Minibinder variants against a Pseudomonadota N-acetylmuramoyl-L-alanine amidase

The site on this N-acetylmuramoyl-L-alanine amidase posed a mixed chemical problem: nonpolar side chains lay among acidic ones, across helices and loops. A binder had to cover the former without burying unpaired charge. All structures and effects described here came from computation, and none was measured experimentally.

Target sequence: MEVDTPLATRTLPSPNTRERRPGERLEFVVVHGTWMAGDEGALQRLTDTADEVSCHYYITRGGEVIQLVREHEVAFHAGRSRAVNAAGIEVDGLNGWSLGIEIANSGPFGGRTPTPEEEAEPNWDACEPYTLAQYDALIDLLRDILARHPDITKERVLGHDAVAPGRKSDPGPHFDWSFLEAAGVAVAPE

Starting binder: MLEGETPEERRRRRRGKAPFLMERLLPQFRKFFEFNKKKGMSAEEIVEEWLKGMPKLFNKIMA

Predicted complex (target, then binder):
């Protein structure tokens, strides 16, 4: 597998891809948190045919960027989602319209699958913080993506929670968008 | 006709970013330290992990 950016230090090809359909084009980046405790388990899930999920790029806790899916292919990361595209039209299902970036973070349930009681009471105060190495790697990656994909703008770098509100919570309130905004690669939500 | 940023203008802009960066970094470090201490990491390991990316991130935001 060839990398689409020199920022990817290695590849781990995922079979969980499809061809982009006519009319689909890259206009968004969706930022995710894994909600998993370890990188190995998360990468296995993102590359196992049985799990049917993937992302274009994975950022480890140490800030290593791993490419799993070629940018010309569609990764399965956003699920049922919606956002307004460059033409002002709401698109339904962001996978074919976006690059997915998955950032290693255990999330509000300690990296475990929550019980219904735990899911109702996420522990945001005790969440694993994102690392400086992760922010650094993400900023470099977003600069490179924005430069190579002029149809993607900093206003269309969105959290999974923004495109799937009420259904998804990642990258979470503990993800500090202000670092990305100060670097000119995203707009912090209000 | 536009001209490039002067060295003095660059210093002024960068001074405005430094307090913002510090206000974000200190609480993040405290949470990072507490989280990883509970996971059994030594103080030395925690500081080492925290400082990965620090100079690069700082320079990117200050640029």
């Amino acid at each position: 597998m060839e990398v689409d950016t020199p920022l990817a230090t290695r590849t781990l090809p995922s079979p969980n891809t499809r061809e982009r359909r006519p009319g689909e084009r890259l206009e968004f980046v969706v930022v995710h948190g894994t909600w998993m405790a370890g990188d190995e388990g998360a990468l296995q899930r993102l590359t196992d045919t049985a799990d049917e999920v993937s992302c274009h790029y994975y950022i480890t806790r140490g800030g290593e960027v791993i490419q799993l899916v070629r940018e010309h292919e569609v990764a399965f990361h956003a699920g049922r989602s919606r956002a307004v595209n460059a033409a002002g039209i709401e698109v339904d299902g962001l996978n074919g319209w976006s690059l997915g970036i998955e950032i290693a973070n255990s999330g509000p349930f300690g990296g475990r699958t929550p019980t219904p009681e735990e899911e109702a009471e996420p522990n945001w105060d005790a969440c694993e913080p994102y690392t400086l190495a992760q922010y650094d790697a993400l900023i470099d990656l977003l600069r490179d993506i924005l430069a190579r994909h002029p149809d993607i703008t900093k206003e269309r770098v969105l959290g999974h929670d923004a495109v799937a509100p009420g259904r998804k919570s990642d990258p979470g309130p503990h993800f500090d968008w202000s670092f990305l905004e100060a670097a000119g690669v995203a707009v912090a939500p209000e | 006709m536009l001209e490039g940023e002067t060295p003095e203008e660059r210093r002024r802009r960068r001074r405005g970013k430094a307090p913002f960066l510090m206000e974000r970094l200190l609480p993040q470090f405290r949470k990072f330290f507490e989280f990883n201490k509970k996971k059994g990491m030594s103080a030395e390991e925690i500081v080492e992990e925290w400082l990965k990316g620090m100079p690069k991130l700082f320079n990117k935001i200050m640029a």

Residues numbered above 100 belong to the target, and the rest to the 63-residue binder. Each variant was built from and compared with the parent sequence, the best design up to that point.

(1) F35R/K60R replaced a helix 1 ring lying against target C127, E128 and P129, and a helix 2 lysine salt-bridged to D136 and D140. Computed binding went down sharply, and no reliable complex was modelled. Position 60 stayed positive while position 35 traded a nonpolar face for charge, but their effects could not be separated.

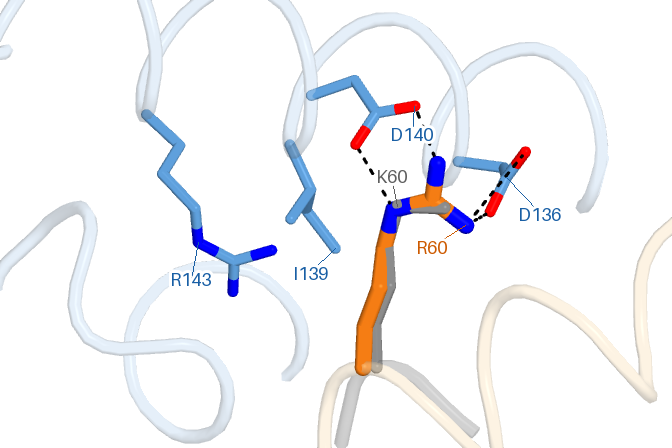
K60R near target D136, I139, D140 and R143, with the old side chain gray, the new one orange and target residues blue. In every panel, a dashed line is a polar contact in that particular model; the text follows the consensus of the predictions, so the two can differ.

(2) In R24G/L57I, the original helix 1 arginine hydrogen-bonded to target S178 and touched F179, while the helix 2 leucine contacted L132 and Y135. Computed binding went down, and the binder's placement became uncertain. Glycine and β-branched isoleucine both favor helices less than the residues they replaced, so either may have contributed.

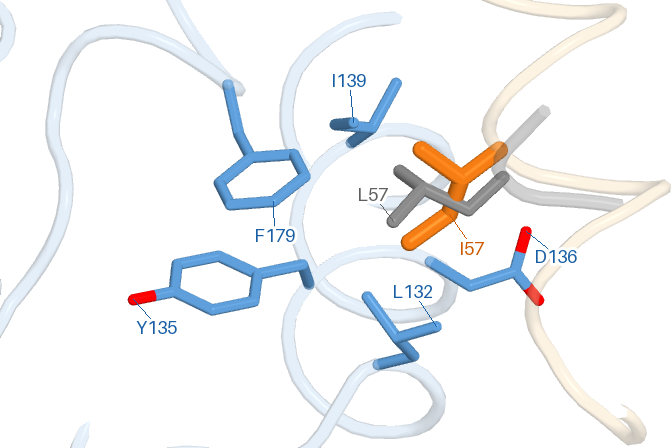
L57I with target L132, Y135, D136, I139 and F179.

(3) F32M changed a helix 1 phenylalanine resting on target P129. Computed binding went up markedly, and this became the parent sequence. Methionine still touched P129, but binder R24 exchanged its S178 hydrogen bond for a salt bridge to D176, and Q28 reached L132 and the Y130 backbone. The F20–A182 and M54–L132 contacts disappeared. The flexible side chain probably let helix 1 settle more favorably.

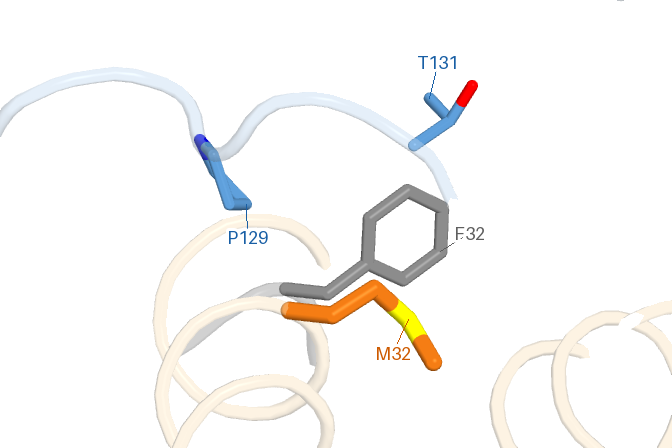
F32M beside target P129 and T131.

(4) K31R altered a helix 1 lysine hydrogen-bonded to the target's D125 backbone. Computed binding was essentially unchanged, and the parent sequence stayed. Arginine bonded to the W124 backbone instead and touched P129 and H174, suggesting that either long, positive donor suited this loop.

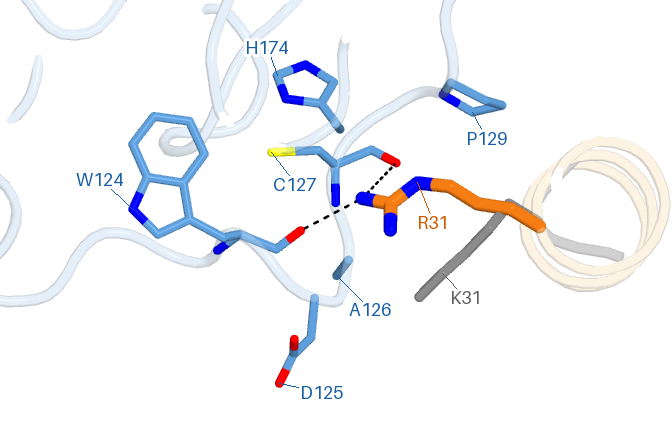
K31R among target W124, D125, A126, C127, P129 and H174.

(5) F35W enlarged the ring against target C127, E128 and P129. Computed binding held about level, so the edit was not kept. Tryptophan covered the same residues, and binder K31 gained contact with P129. Phenylalanine apparently already supplied enough aromatic surface.

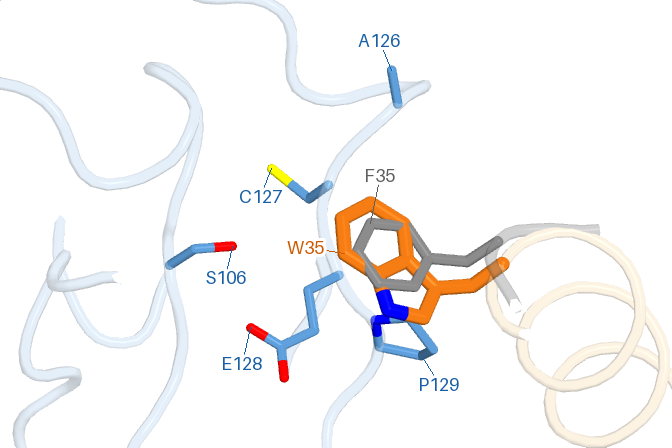
F35W with target S106 and A126 through P129.

(6) K17A shortened a helix 1 lysine that hydrogen-bonded to the backbone of target A182. Computed binding went down. Alanine made no lasting contact, so the lost bond was the likely cause.

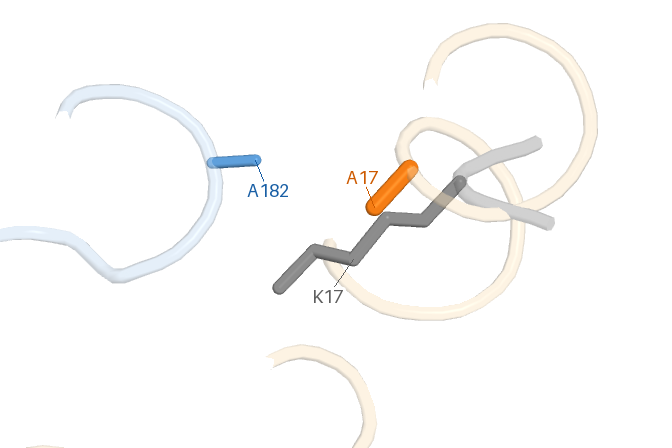
K17A beside target A182.

(7) M32Y/F35W changed the methionine on target P129 and the phenylalanine on C127 through P129. The pair sent computed binding down. Tryptophan retained the loop contacts, but tyrosine only grazed P129, and binder Q28 left L132. Since F35W alone had been neutral, the rigid ring at 32 was probably responsible.

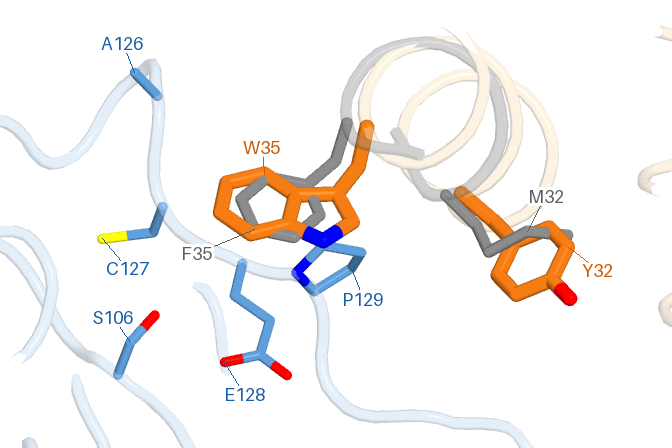
M32Y/F35W with target S106 and A126 through P129.

(8) W50V/K60H replaced a helix 2 tryptophan on target L132 and the lysine paired with D136 and D140. Computed binding went far down. Valine scarcely reached L132, while histidine hydrogen-bonded to D136, D140 and R143 without forming salt bridges. Binder K17 lost its A182 bond, and I61 left I139 and A183. Reduced nonpolar coverage and lost charge pairing were both plausible causes.

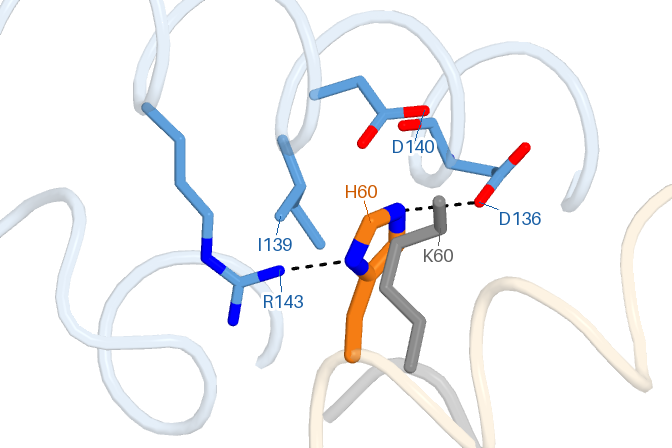
K60H with target D136, I139, D140 and R143.

(9) K31E/F35L edited the lysine bonded to the target's D125 backbone and the ring on C127 through P129. A steep drop in computed binding followed, with no dependable binding arrangement. Glutamate may have been repelled by this acidic loop, and leucine lacked a flat aromatic face, but neither edit was tested alone.

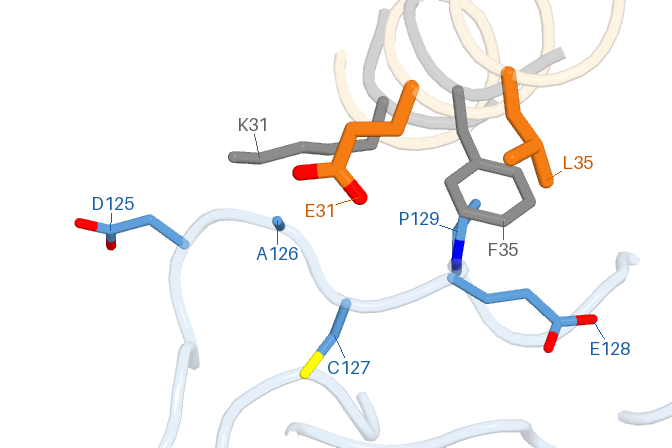
K31E/F35L along target D125 through P129.

(10) M32Y/K60P replaced the methionine touching target P129 and the lysine bridging D136 and D140. Computed binding went down heavily, and the complex could not be modelled with confidence. Tyrosine was already suspect at 32, while proline removed a charge and probably distorted helix 2.

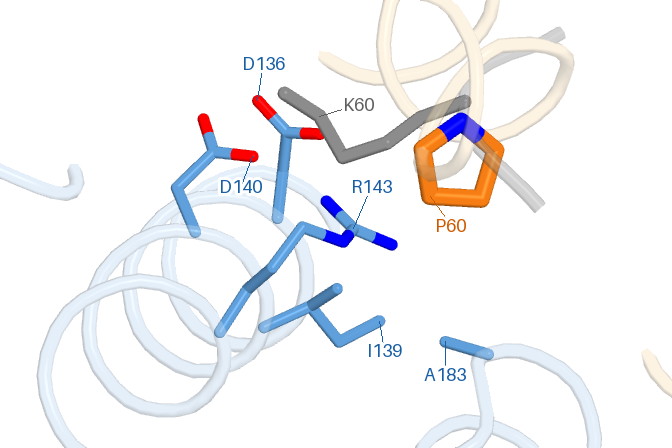
K60P near target D136, I139, D140, R143 and A183.

(11) K17I/K56H changed the lysine bonded to the target's A182 backbone and a helix 2 lysine that only brushed D136. Computed binding went down substantially. Isoleucine hardly touched A182, although histidine hydrogen-bonded to D136 and binder R24 regained S178. Losing the A182 bond fitted the K17A result, but the contacts did not explain the larger drop.

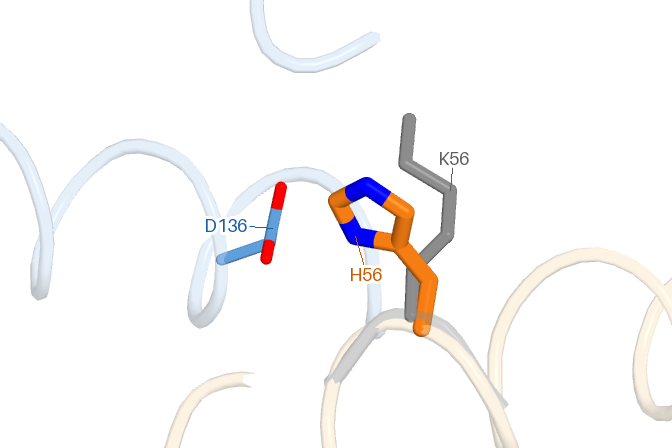
K56H beside target D136.

(12) R24H/L25W altered the arginine salt-bridged to target D176 and the adjacent leucine, both of which touched F179. Down went computed binding, by a wide margin. Both replacements contacted F179, but histidine offered D176 only a hydrogen bond, and binder Q28 moved from Y130 and L132 to D176 and F179. Weaker charge pairing, added bulk or both may have shifted the helix.

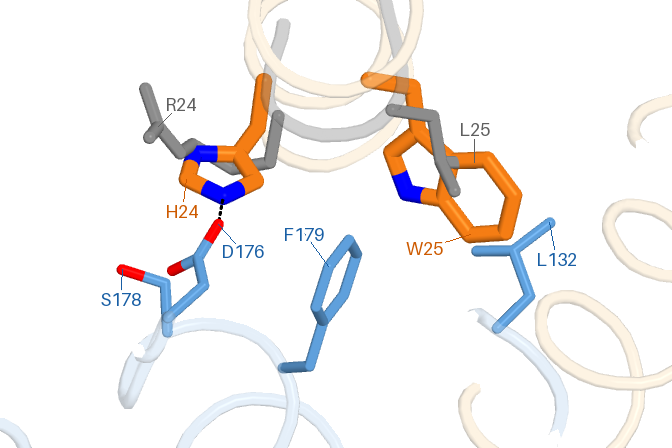
R24H/L25W with target L132, D176, S178 and F179.

(13) K60Y replaced the lysine that lay against target I139 and paired with D136 and D140. This single edit drove computed binding sharply down. Tyrosine still touched these residues and hydrogen-bonded to D140, but the salt bridges vanished. Binder L57 also left Y135 and D136, and K17 lost its A182 bond. A neutral ring seemed a poor substitute for a slender cation here.

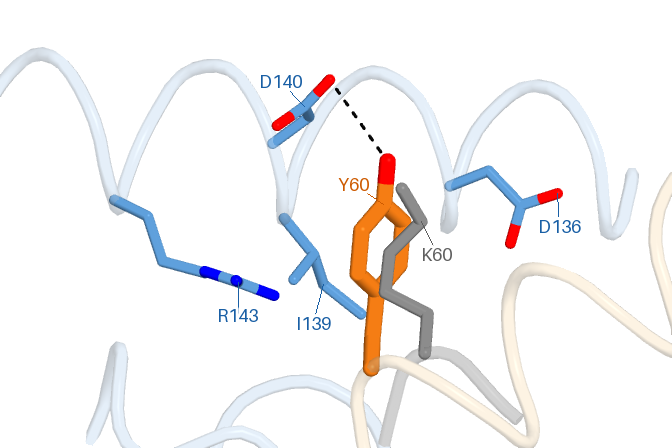
K60Y with target D136, I139, D140 and R143.

(14) F35D/I61M changed the ring on target C127 through P129 and a helix 2 isoleucine against I139, F179, A182 and A183. Computed binding went down greatly, leaving no trustworthy model of the contacts. Aspartate near E128 was a plausible liability, though methionine's share remained unknown.

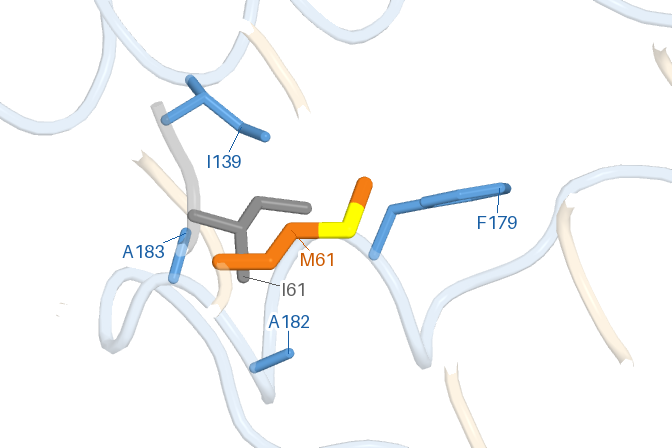
I61M with target I139, F179, A182 and A183.

(15) M32H/F35H replaced the methionine on target P129 and the phenylalanine spanning C127 through P129. With both edits, computed binding went down. H32 made only marginal contact with P129, H35 missed C127, and binder Q28 lost Y130 and L132. The polar rings probably covered this loop less well.

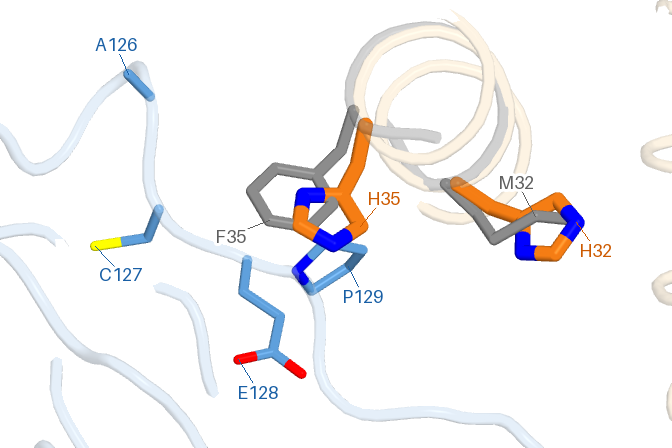
M32H/F35H along target A126 through P129.

(16) P19A/Q28H edited a helix 1 proline with no persistent target contact and the glutamine that touched L132 and bonded to the Y130 backbone. Computed binding went up, and both edits entered the parent sequence. Histidine kept glutamine's contacts, alanine remained off the interface, and binder K17 and K31 gained packing against A182 and P129, respectively. A more regular helix or a less flexible side chain at 28 could have accounted for the gain.

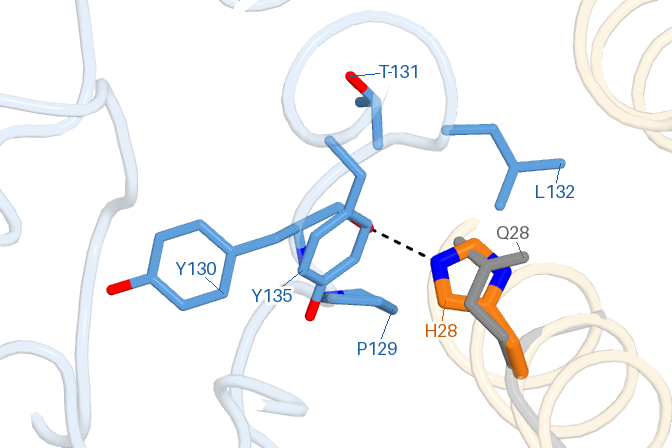
Q28H with target P129, Y130, T131, L132 and Y135.

(17) L25M/K60I changed the leucine against target L132 and F179 and the lysine paired with D136 and D140. Computed binding went down, and the parent sequence stood. Methionine preserved leucine's contacts, while isoleucine touched D136 and I139 but formed no salt bridge. Binder K56 switched its salt bridge from D136 to D140. The lost charge at 60 was the likelier cause, though it was not isolated.

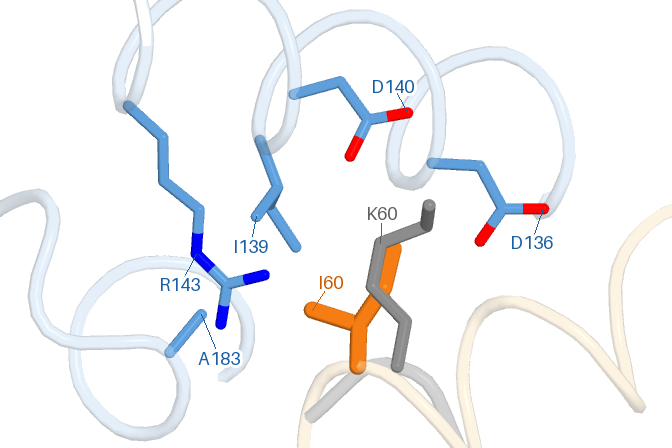
K60I near target D136, I139, D140, R143 and A183.

The best design was variant 16, carrying P19A/Q28H/F32M. Its computed binding was far above that of the starting binder, and its interface was predicted with confidence.

Final binder: MLEGETPEERRRRRRGKAAFLMERLLPHFRKMFEFNKKKGMSAEEIVEEWLKGMPKLFNKIMA

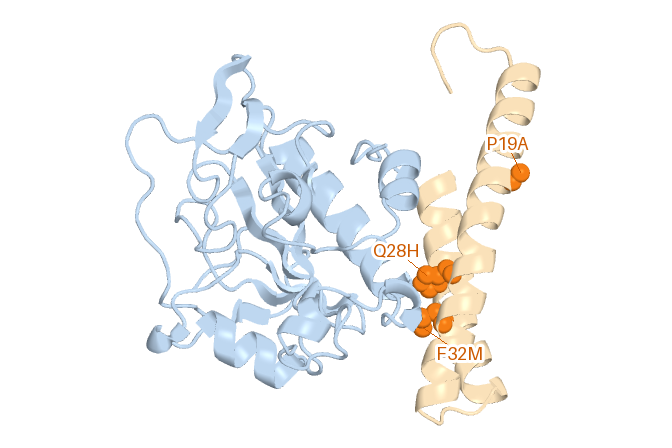
The final complex, with the target pale blue, the binder pale orange and side chains that differ from the start as orange spheres.

The predictions favored a nonpolar center bordered by positive side chains. Binder L21, L25, W50, M54, L57 and I61 covered the patch formed by target L132, Y135, I139 and F179, although none was varied alone. The P129 loop was best served by flexible methionine at 32 and phenylalanine or tryptophan at 35. At the edges, the models favored lysine at 60 for D136 and D140, arginine at 24 for D176, lysine at 17 for the A182 backbone, and lysine or arginine at 31 for the backbone around D125. Histidine at 28, bonded to the Y130 backbone, was favored together with alanine at 19.

The predictions argued against rings at 32, loss of the donor at 17 and neutral residues at 60. On weaker evidence from paired edits, they also discouraged acidic residues facing the loop, small or polar residues at 35, and glycine or proline within the helices.